# Nanobody variants against a winged helix-turn-helix transcriptional regulator

The target was a winged helix-turn-helix transcriptional regulator, or possibly one domain of it. Its modelled binding site was mostly helical and combined hydrophobic, polar and charged residues.

Target sequence: MIDVMGQDKLTEKIIKLLREDPGQSVKELARKLGVNRIFLSGYLKALESQGYIRSKQIGPARVYFNSDRGRGRT

Starting nanobody sequence: EVQLVESGGGVVQPGGSLRLSCAASGFSISNKVYYWYRQAAGIERELIASIDFDGSTEYVDSVKGRFTISRDNSENTMYLQMNSLRAEDTGLYYCAALDVNRRLGRITIYWGQGTLVTVSS

The two are predicted to dock like this:
Amino acid sequence: MIDVMGQDKLTEKIIKLLREDPGQSVKELARKLGVNRIFLSGYLKALESQGYIRSKQIGPARVYFNSDRGRGRT
Amino acid sequence: EVQLVESGGGVVQPGGSLRLSCAASGFSISNKVYYWYRQAAGIERELIASIDFDGSTEYVDSVKGRFTISRDNSENTMYLQMNSLRAEDTGLYYCAALDVNRRLGRITIYWGQGTLVTVSS
């Protein structure tokens, strides 16, 4: 299942989810958003490159957080 | 103008190999994430492989070990090497690119027109 992405809506949902529960994995986010996990992994990497989110490796898992610089997103 | 153009599709026997190309133009070389998708007749398009801008790859289980996504930055071209092809791999293969617009984190997906792969004895 492919969602066409180019909307601020997906980005806004990601920011909201990470605000409510920081430190989620791509698997958790994909399940909550109803999107393909592999697609979302690339999407999150793109958002991180823009400075809206950041990630941290904790053991075998990579988890995501809103960035302080992401304040302009809201 | 951004364009993605696939090539390399064709007819091949089971167990054979094909190499698909996706040539990009109109993109800067930064902030690109590439995907390959495929679509069998009458079925929804499915993601099969990805490569991000640091070179990390992921594959769906049905192609893992048989397909390899790669890129050649000097030619601004992405590839999908398909080995050990099966009848179930028959379909229209699309490349897609995530382009990151620096304004407000806007992300756009660009699609190619597709190249047909037929695996038939």
């Amino acid at each position: 299942m492919i969602d066409v992405m180019g909307q601020d809506k997906l980005t806004e949902k990601i920011i909201k989810l990470l605000r409510e529960d920081p430190g989620q994995s791509v698997k958790e986010l994909a399940r909550k958003l109803g999107v393909n996990r592999i697609f979302l992994s690339g999407y999150l990497k793109a958002l991180e490159s823009q400075g809206y989110i950041r990630s941290k490796q904790i053991g075998p898992a990579r988890v995501y957080f809103n960035s302080d610089r992401g304040r302009g997103r809201t | 103008e951004v364009q993605l153009v696939e090539s390399g599709g064709g007819v091949v026997q089971p167990g054979g190999s094909l190499r698909l190309s996706c040539a990009a133009s109109g993109f800067s070389i930064s902030n690109k994430v590439y995907y390959w998708y495929r679509q069998a007749a009458g079925i929804e398009r499915e993601l099969i492989a990805s490569i991000d801008f640091d070179g990390s790859t992921e594959y769906v289980d049905s192609v893992k070990g048989r397909f390899t996504i790669s890129r050649d930055n000097s030619e601004n071209t992405m590839y999908l090497q398909m080995n050990s092809l099966r009848a179930e791999d028959t379909g229209l293969y699309y490349c897609a690119a995530l382009d990151v617009n620096r304004r407000l984190g806007r992300i756009t997906i660009y699609w190619g027109q597709g190249t047909l792969v037929t695996v038939s004895s």

All structures and effects were computed, and none was confirmed by experiment. Each trial mutated the best design so far and was compared with it, and only improvements were carried forward. Mutations are always in the nanobody, whose numbering is sequential and follows no antibody scheme.

## 1. Glu58→Phe

Glu58→Phe in CDR2 was predicted to destabilize the complex. Glutamate had formed a salt bridge with target Arg37 and rested against target Ile38. Phenylalanine kept only the Ile38 contact, suggesting that the charge pairing mattered.

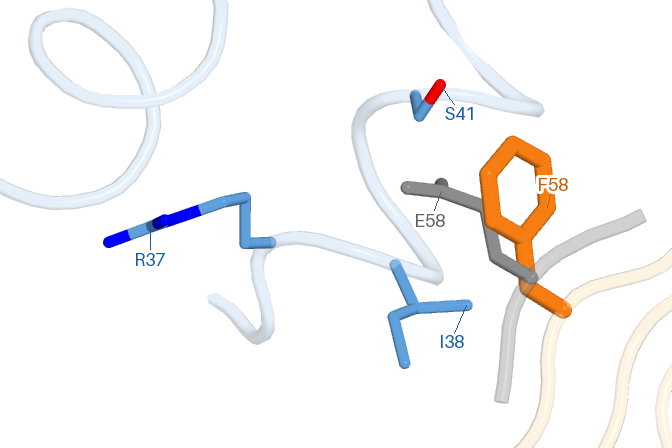
Glu58→Phe, with the old side chain in gray, the new one in orange, and target Arg37, Ile38 and Ser41 in blue. Only one of the repeated predictions is pictured each time, with dashes for its possible hydrogen bonds; the discussion ignores those that don't recur across predictions.

## 2. Glu58→Tyr and Ile109→Met

Combining Glu58→Tyr with Ile109→Met in CDR3 had a negative predicted effect. The mutations removed the charge partner of target Arg37 and an isoleucine touching target Val4 and Phe39. The variant could not be placed reliably, so its contacts were unknown.

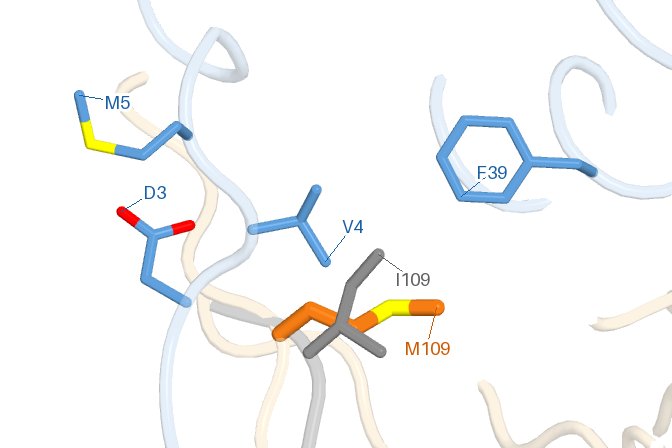
Ile109→Met beside target Val4, Met5 and Phe39.

## 3. Asp52→Tyr

Asp52→Tyr in CDR2 was predicted to stabilize the complex and was carried forward. Aspartate had only grazed target Lys45, whereas tyrosine lay against target Ser41, Gly42 and Lys45, probably covering underused helix surface. Binder Arg106 also gained a backbone hydrogen bond to target Gln50, and binder Ile107 reached target Ala46.

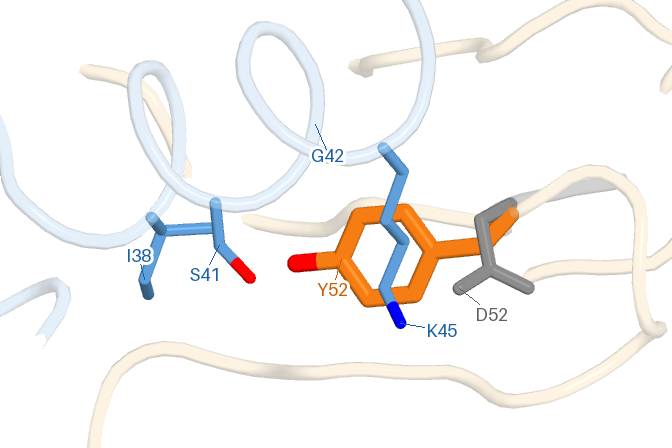
Asp52→Tyr with target Ser41, Gly42 and Lys45.

## 4. Tyr35→Thr

Tyr35→Thr in CDR1 was expected to hurt severely. Tyrosine had pressed against target Phe39 and hydrogen-bonded to its backbone. No dependable arrangement emerged with threonine, which has a hydroxyl but was probably too short to do either job.

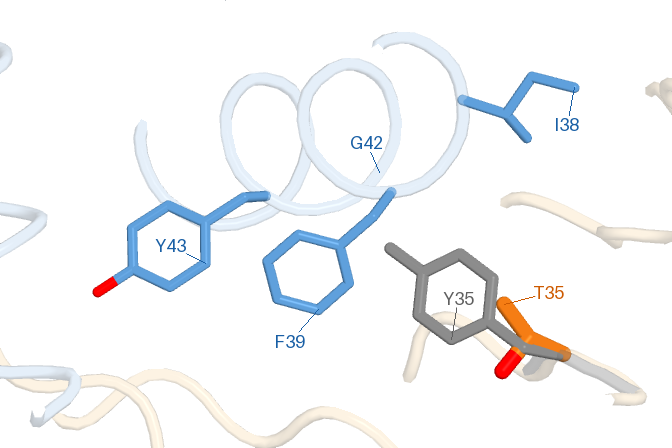
Tyr35→Thr, overlaid on the earlier design's pose, with target Phe39, Gly42 and Tyr43.

## 5. Tyr35→Phe and Tyr52→Ile

The predicted effect of Tyr35→Phe with Tyr52→Ile was roughly neutral, and neither was kept. Phenylalanine lost the hydrogen bond but still met target Phe39. Isoleucine retained target Lys45 while losing Ser41 and Gly42. The ring at binder position 35 may therefore matter more than the hydroxyl, although the two mutations could have offset each other.

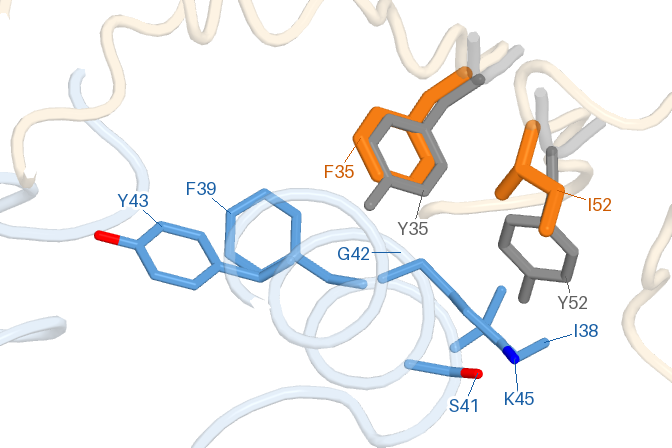
Tyr35→Phe and Tyr52→Ile near target Phe39, Ser41, Gly42 and Lys45.

## 6. Leu98→Ile

Leu98→Ile in CDR3 was predicted to destabilize the complex. Leucine had nestled against target Phe39, Gly42 and Tyr43, while isoleucine only brushed these and Ala46. As the two are isomers, the position of the branch probably determined the fit.

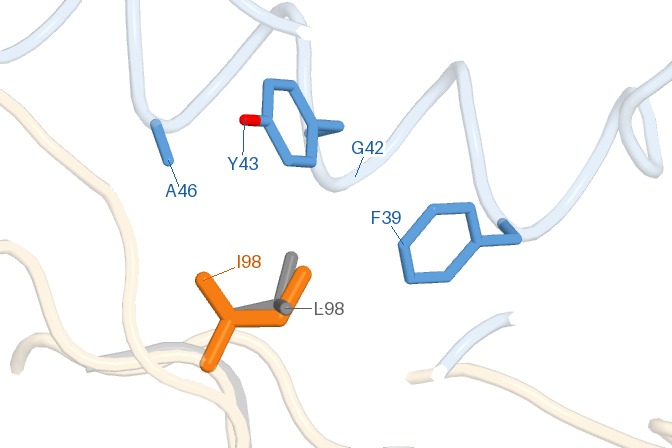
Leu98→Ile with target Phe39, Gly42, Tyr43 and Ala46.

## 7. Leu98→Phe and Ile109→Val

Together, Leu98→Phe and Ile109→Val had a strongly negative predicted effect. Both original residues had touched target Phe39, with the isoleucine also reaching target Gln7. The variant's placement was uncertain, leaving crowding by phenylalanine and lost reach with valine as possible explanations.

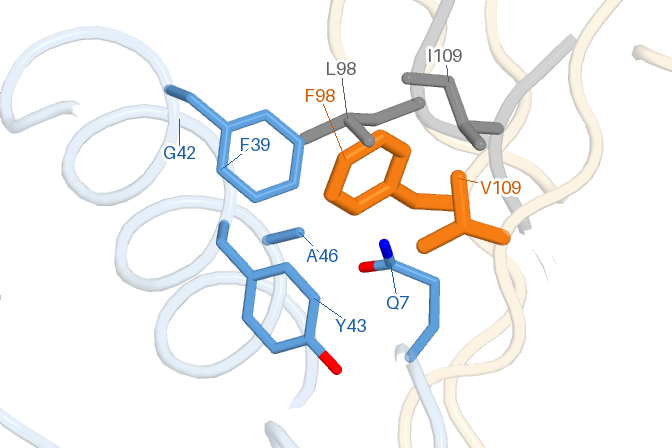
Leu98→Phe and Ile109→Val near target Gln7, Phe39 and Tyr43.

## 8. Arg102→Tyr

Arg102→Tyr in CDR3 was expected to hurt. Arginine had made only glancing contact with target Gln50 and Arg69, and tyrosine settled against Gln50. However, binder Leu98 lost target Phe39, and binder Arg106 lost its backbone hydrogen bond to Gln50. These losses along the loop may have outweighed the local gain.

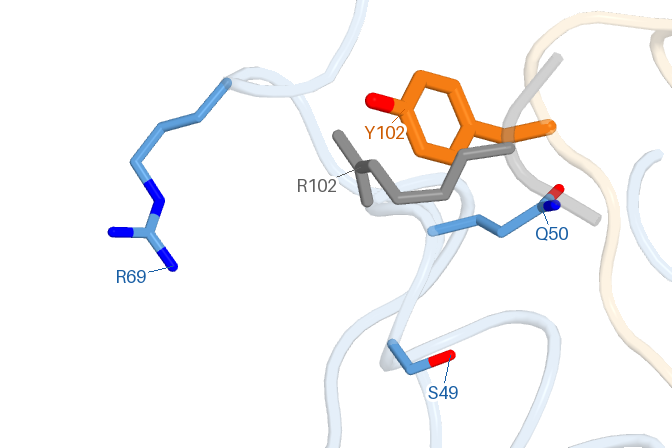
Arg102→Tyr beside target Ser49, Gln50 and Arg69.

## 9. Tyr34→Leu and Tyr52→Pro

Tyr34→Leu in CDR1 with Tyr52→Pro was expected to help, and both were retained. Binder position 34 had no consistent target contact before or after. Proline kept target Lys45 but gave up Ser41 and Gly42, and the contacts gained by binder Arg106 and Ile107 in trial 3 disappeared.

In exchange, target Lys45 gained packing and a salt bridge with binder Asp54, plus a hydrogen bond with binder Ser56. Proline's restricted backbone may have shaped CDR2 favorably, but neither mutation was tested alone.

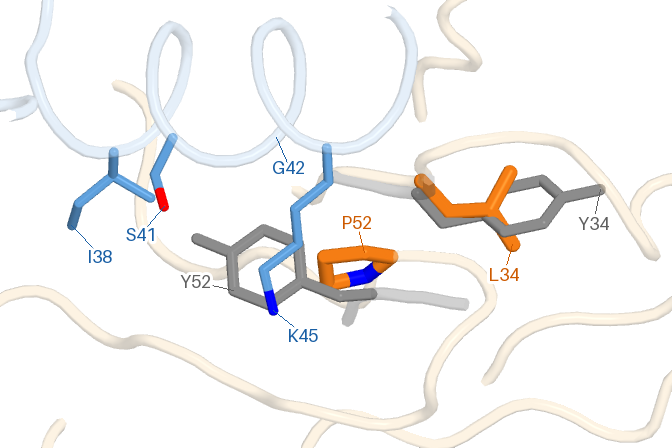
Tyr34→Leu and Tyr52→Pro with target Ser41, Gly42 and Lys45.

## 10. Phe53→Val and Glu58→Met

The CDR2 pair Phe53→Val and Glu58→Met was predicted to destabilize the complex. Phenylalanine had covered target Lys45, Ala46 and Ser49, whereas valine scarcely reached Lys45 and Ser49. Methionine kept target Ile38 but lost the salt bridge to Arg37 and a hydrogen bond to Ser41. Either mutation could explain the decline, which came despite a new contact between binder Pro52 and target Gly42.

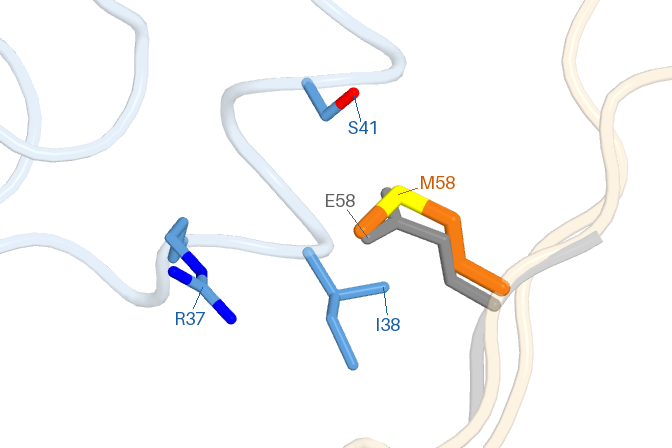
Glu58→Met beside target Arg37, Ile38 and Ser41.

## 11. Val33→Asn and Ile107→Leu

For Val33→Asn in CDR1 with Ile107→Leu in CDR3, the predicted effect was negative. Leucine preserved contacts with target Gln7 and Tyr43. Asparagine stayed against target Gly42 and added a hydrogen bond to its backbone, but binder Tyr35 lost its hydrogen bond to target Phe39. Burying a polar amide may have been costly, though its role was not isolated.

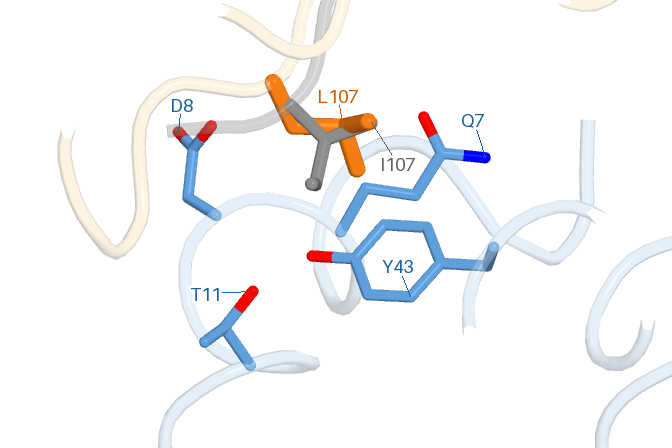
Ile107→Leu with target Gln7, Asp8, Thr11 and Tyr43.

## 12. Tyr35→Thr and Phe53→Trp

Tyr35→Thr with Phe53→Trp was predicted to destabilize the complex greatly. The original rings had engaged target Phe39 and the Lys45, Ala46 and Ser49 patch, respectively, and the variant had no trustworthy placement. Threonine alone had been very unfavorable in trial 4, so little could be inferred about tryptophan.

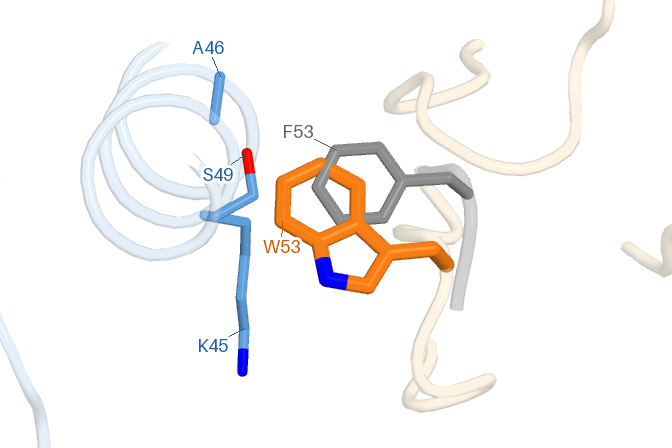
Phe53→Trp near target Lys45, Ala46 and Ser49.

## 13. Val33→Ala

Val33→Ala had a large negative predicted effect. Like valine, alanine touched target Gly42. Binder Phe53 lost target Ala46 and binder Trp111 lost target Met1, while binder Tyr35 gained a hydrogen bond to the backbone of target Tyr43. Alanine may have underfilled the space over glycine, but the contacts did not readily explain so large an effect.

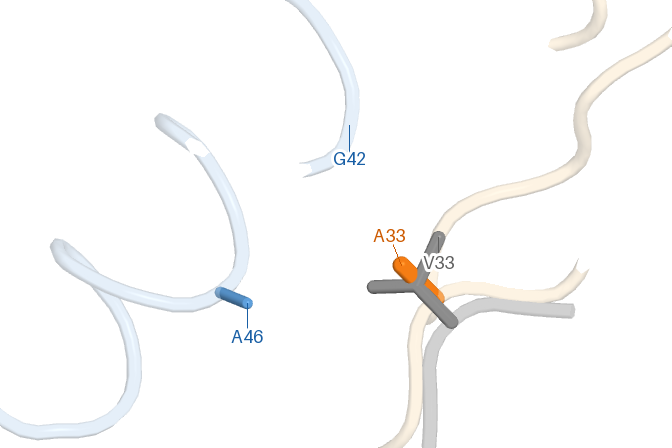
Val33→Ala with target Gly42 and Ala46.

## 14. Tyr35→Ile

Tyr35→Ile was expected to hurt greatly, and the nanobody could no longer be positioned with confidence. Isoleucine lacks both the ring and the hydroxyl that tyrosine had presented to target Phe39, so hydrophobicity alone appeared insufficient.

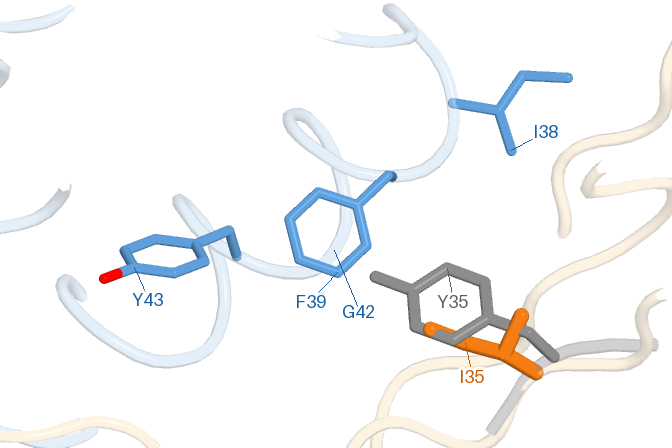
Tyr35→Ile beside target Ile38, Phe39, Gly42 and Tyr43.

## 15. Tyr35→Leu and Ile109→Trp

The predicted effect of Tyr35→Leu with Ile109→Trp was strongly negative. Both replaced residues had leaned on target Phe39, and the new contacts could not be established. The result fitted a need for an aromatic ring at binder position 35, although tryptophan's bulk may have contributed.

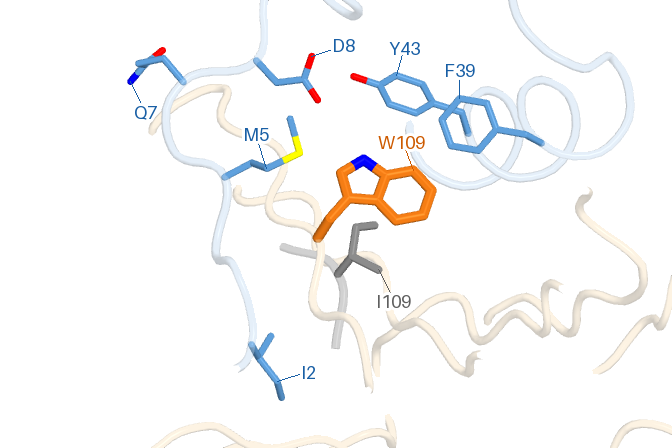
Ile109→Trp near target Met5, Gln7, Phe39 and Tyr43.

## 16. Asp54→Tyr and Ser56→Asn

Asp54→Tyr and Ser56→Asn in CDR2 were together predicted to stabilize the complex and were kept. Tyrosine gave up the salt bridge to target Lys45 but still lay against it and hydrogen-bonded to target Glu48. Asparagine lost serine's hydrogen bond to Lys45 and found no steady partner.

Binder Val100 reached target Tyr52, and binder Arg102 gained backbone-mediated hydrogen bonds with target Gln50 and Gly51. Conversely, binder Phe53 and Trp111 lost target Lys45 and Met1, respectively. Fuller engagement of the helix end and adjoining loop may explain the pair's benefit.

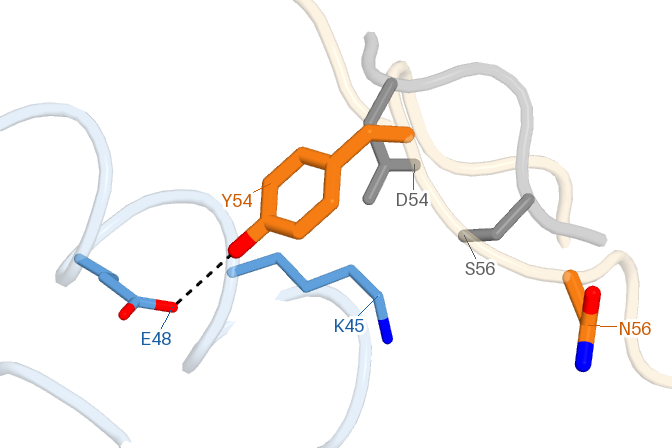
Asp54→Tyr and Ser56→Asn with target Lys45 and Glu48.

## 17. Val33→Leu

Val33→Leu was predicted to destabilize the complex severely. Valine had sat directly against target Gly42, and leucine yielded no reliable arrangement. The longer side chain probably could not fit so close to the helix.

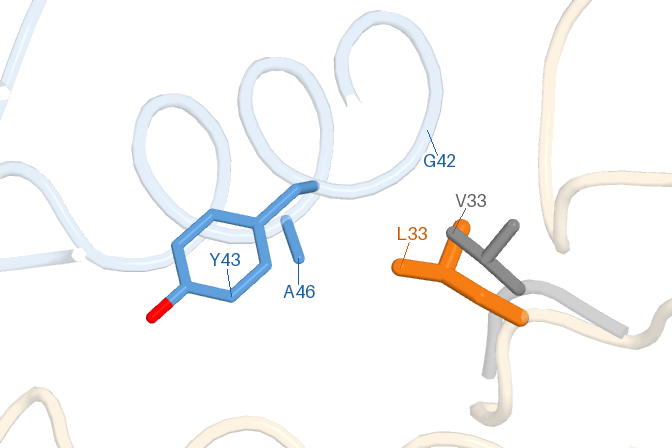
Val33→Leu beside target Gly42, Tyr43 and Ala46.

## The resulting design and the target's preferences

The best design overall came from trial 16 and was predicted to form a far more stable complex than the starting nanobody. It differed by Tyr34→Leu, Asp52→Pro, Asp54→Tyr and Ser56→Asn, and its interface was modelled with confidence.

Final sequence: EVQLVESGGGVVQPGGSLRLSCAASGFSISNKVLYWYRQAAGIERELIASIPFYGNTEYVDSVKGRFTISRDNSENTMYLQMNSLRAEDTGLYYCAALDVNRRLGRITIYWGQGTLVTVSS

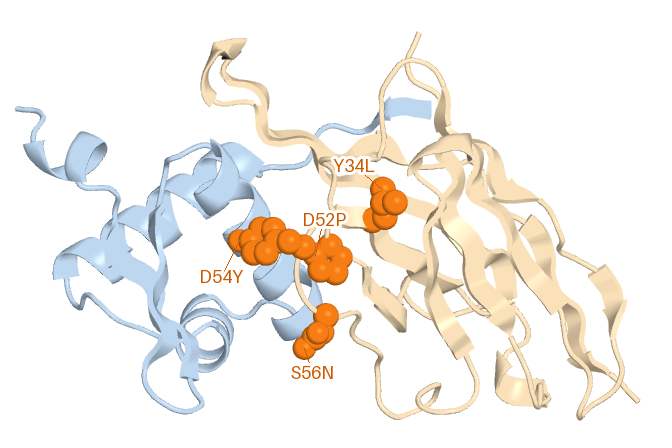
The final complex, with the target in pale blue, the binder in pale orange, and side chains differing from the start as orange spheres.

The predictions favored a closely fitted hydrophobic center over target Phe39, Gly42 and Tyr43. On the binder, this meant valine at position 33, an aromatic ring at 35 (tyrosine, or possibly phenylalanine) and leucine at 98. Isoleucines at 107 and 109 bordered this center, although their replacements were tested only alongside other mutations.

Around it, the predictions favored binder Glu58 opposite target Arg37 and an uncharged residue at binder position 52 against target Lys45. The best design also placed binder Phe53 over target Ala46 and Ser49, binder Tyr54 by target Glu48, and binder Val100 and Arg102 against target Gln50 and the following loop.

The predictions argued against shrinking or lengthening binder Val33, removing the ring at 35, moving the branch at 98, losing the charge at 58 or placing tyrosine at 102.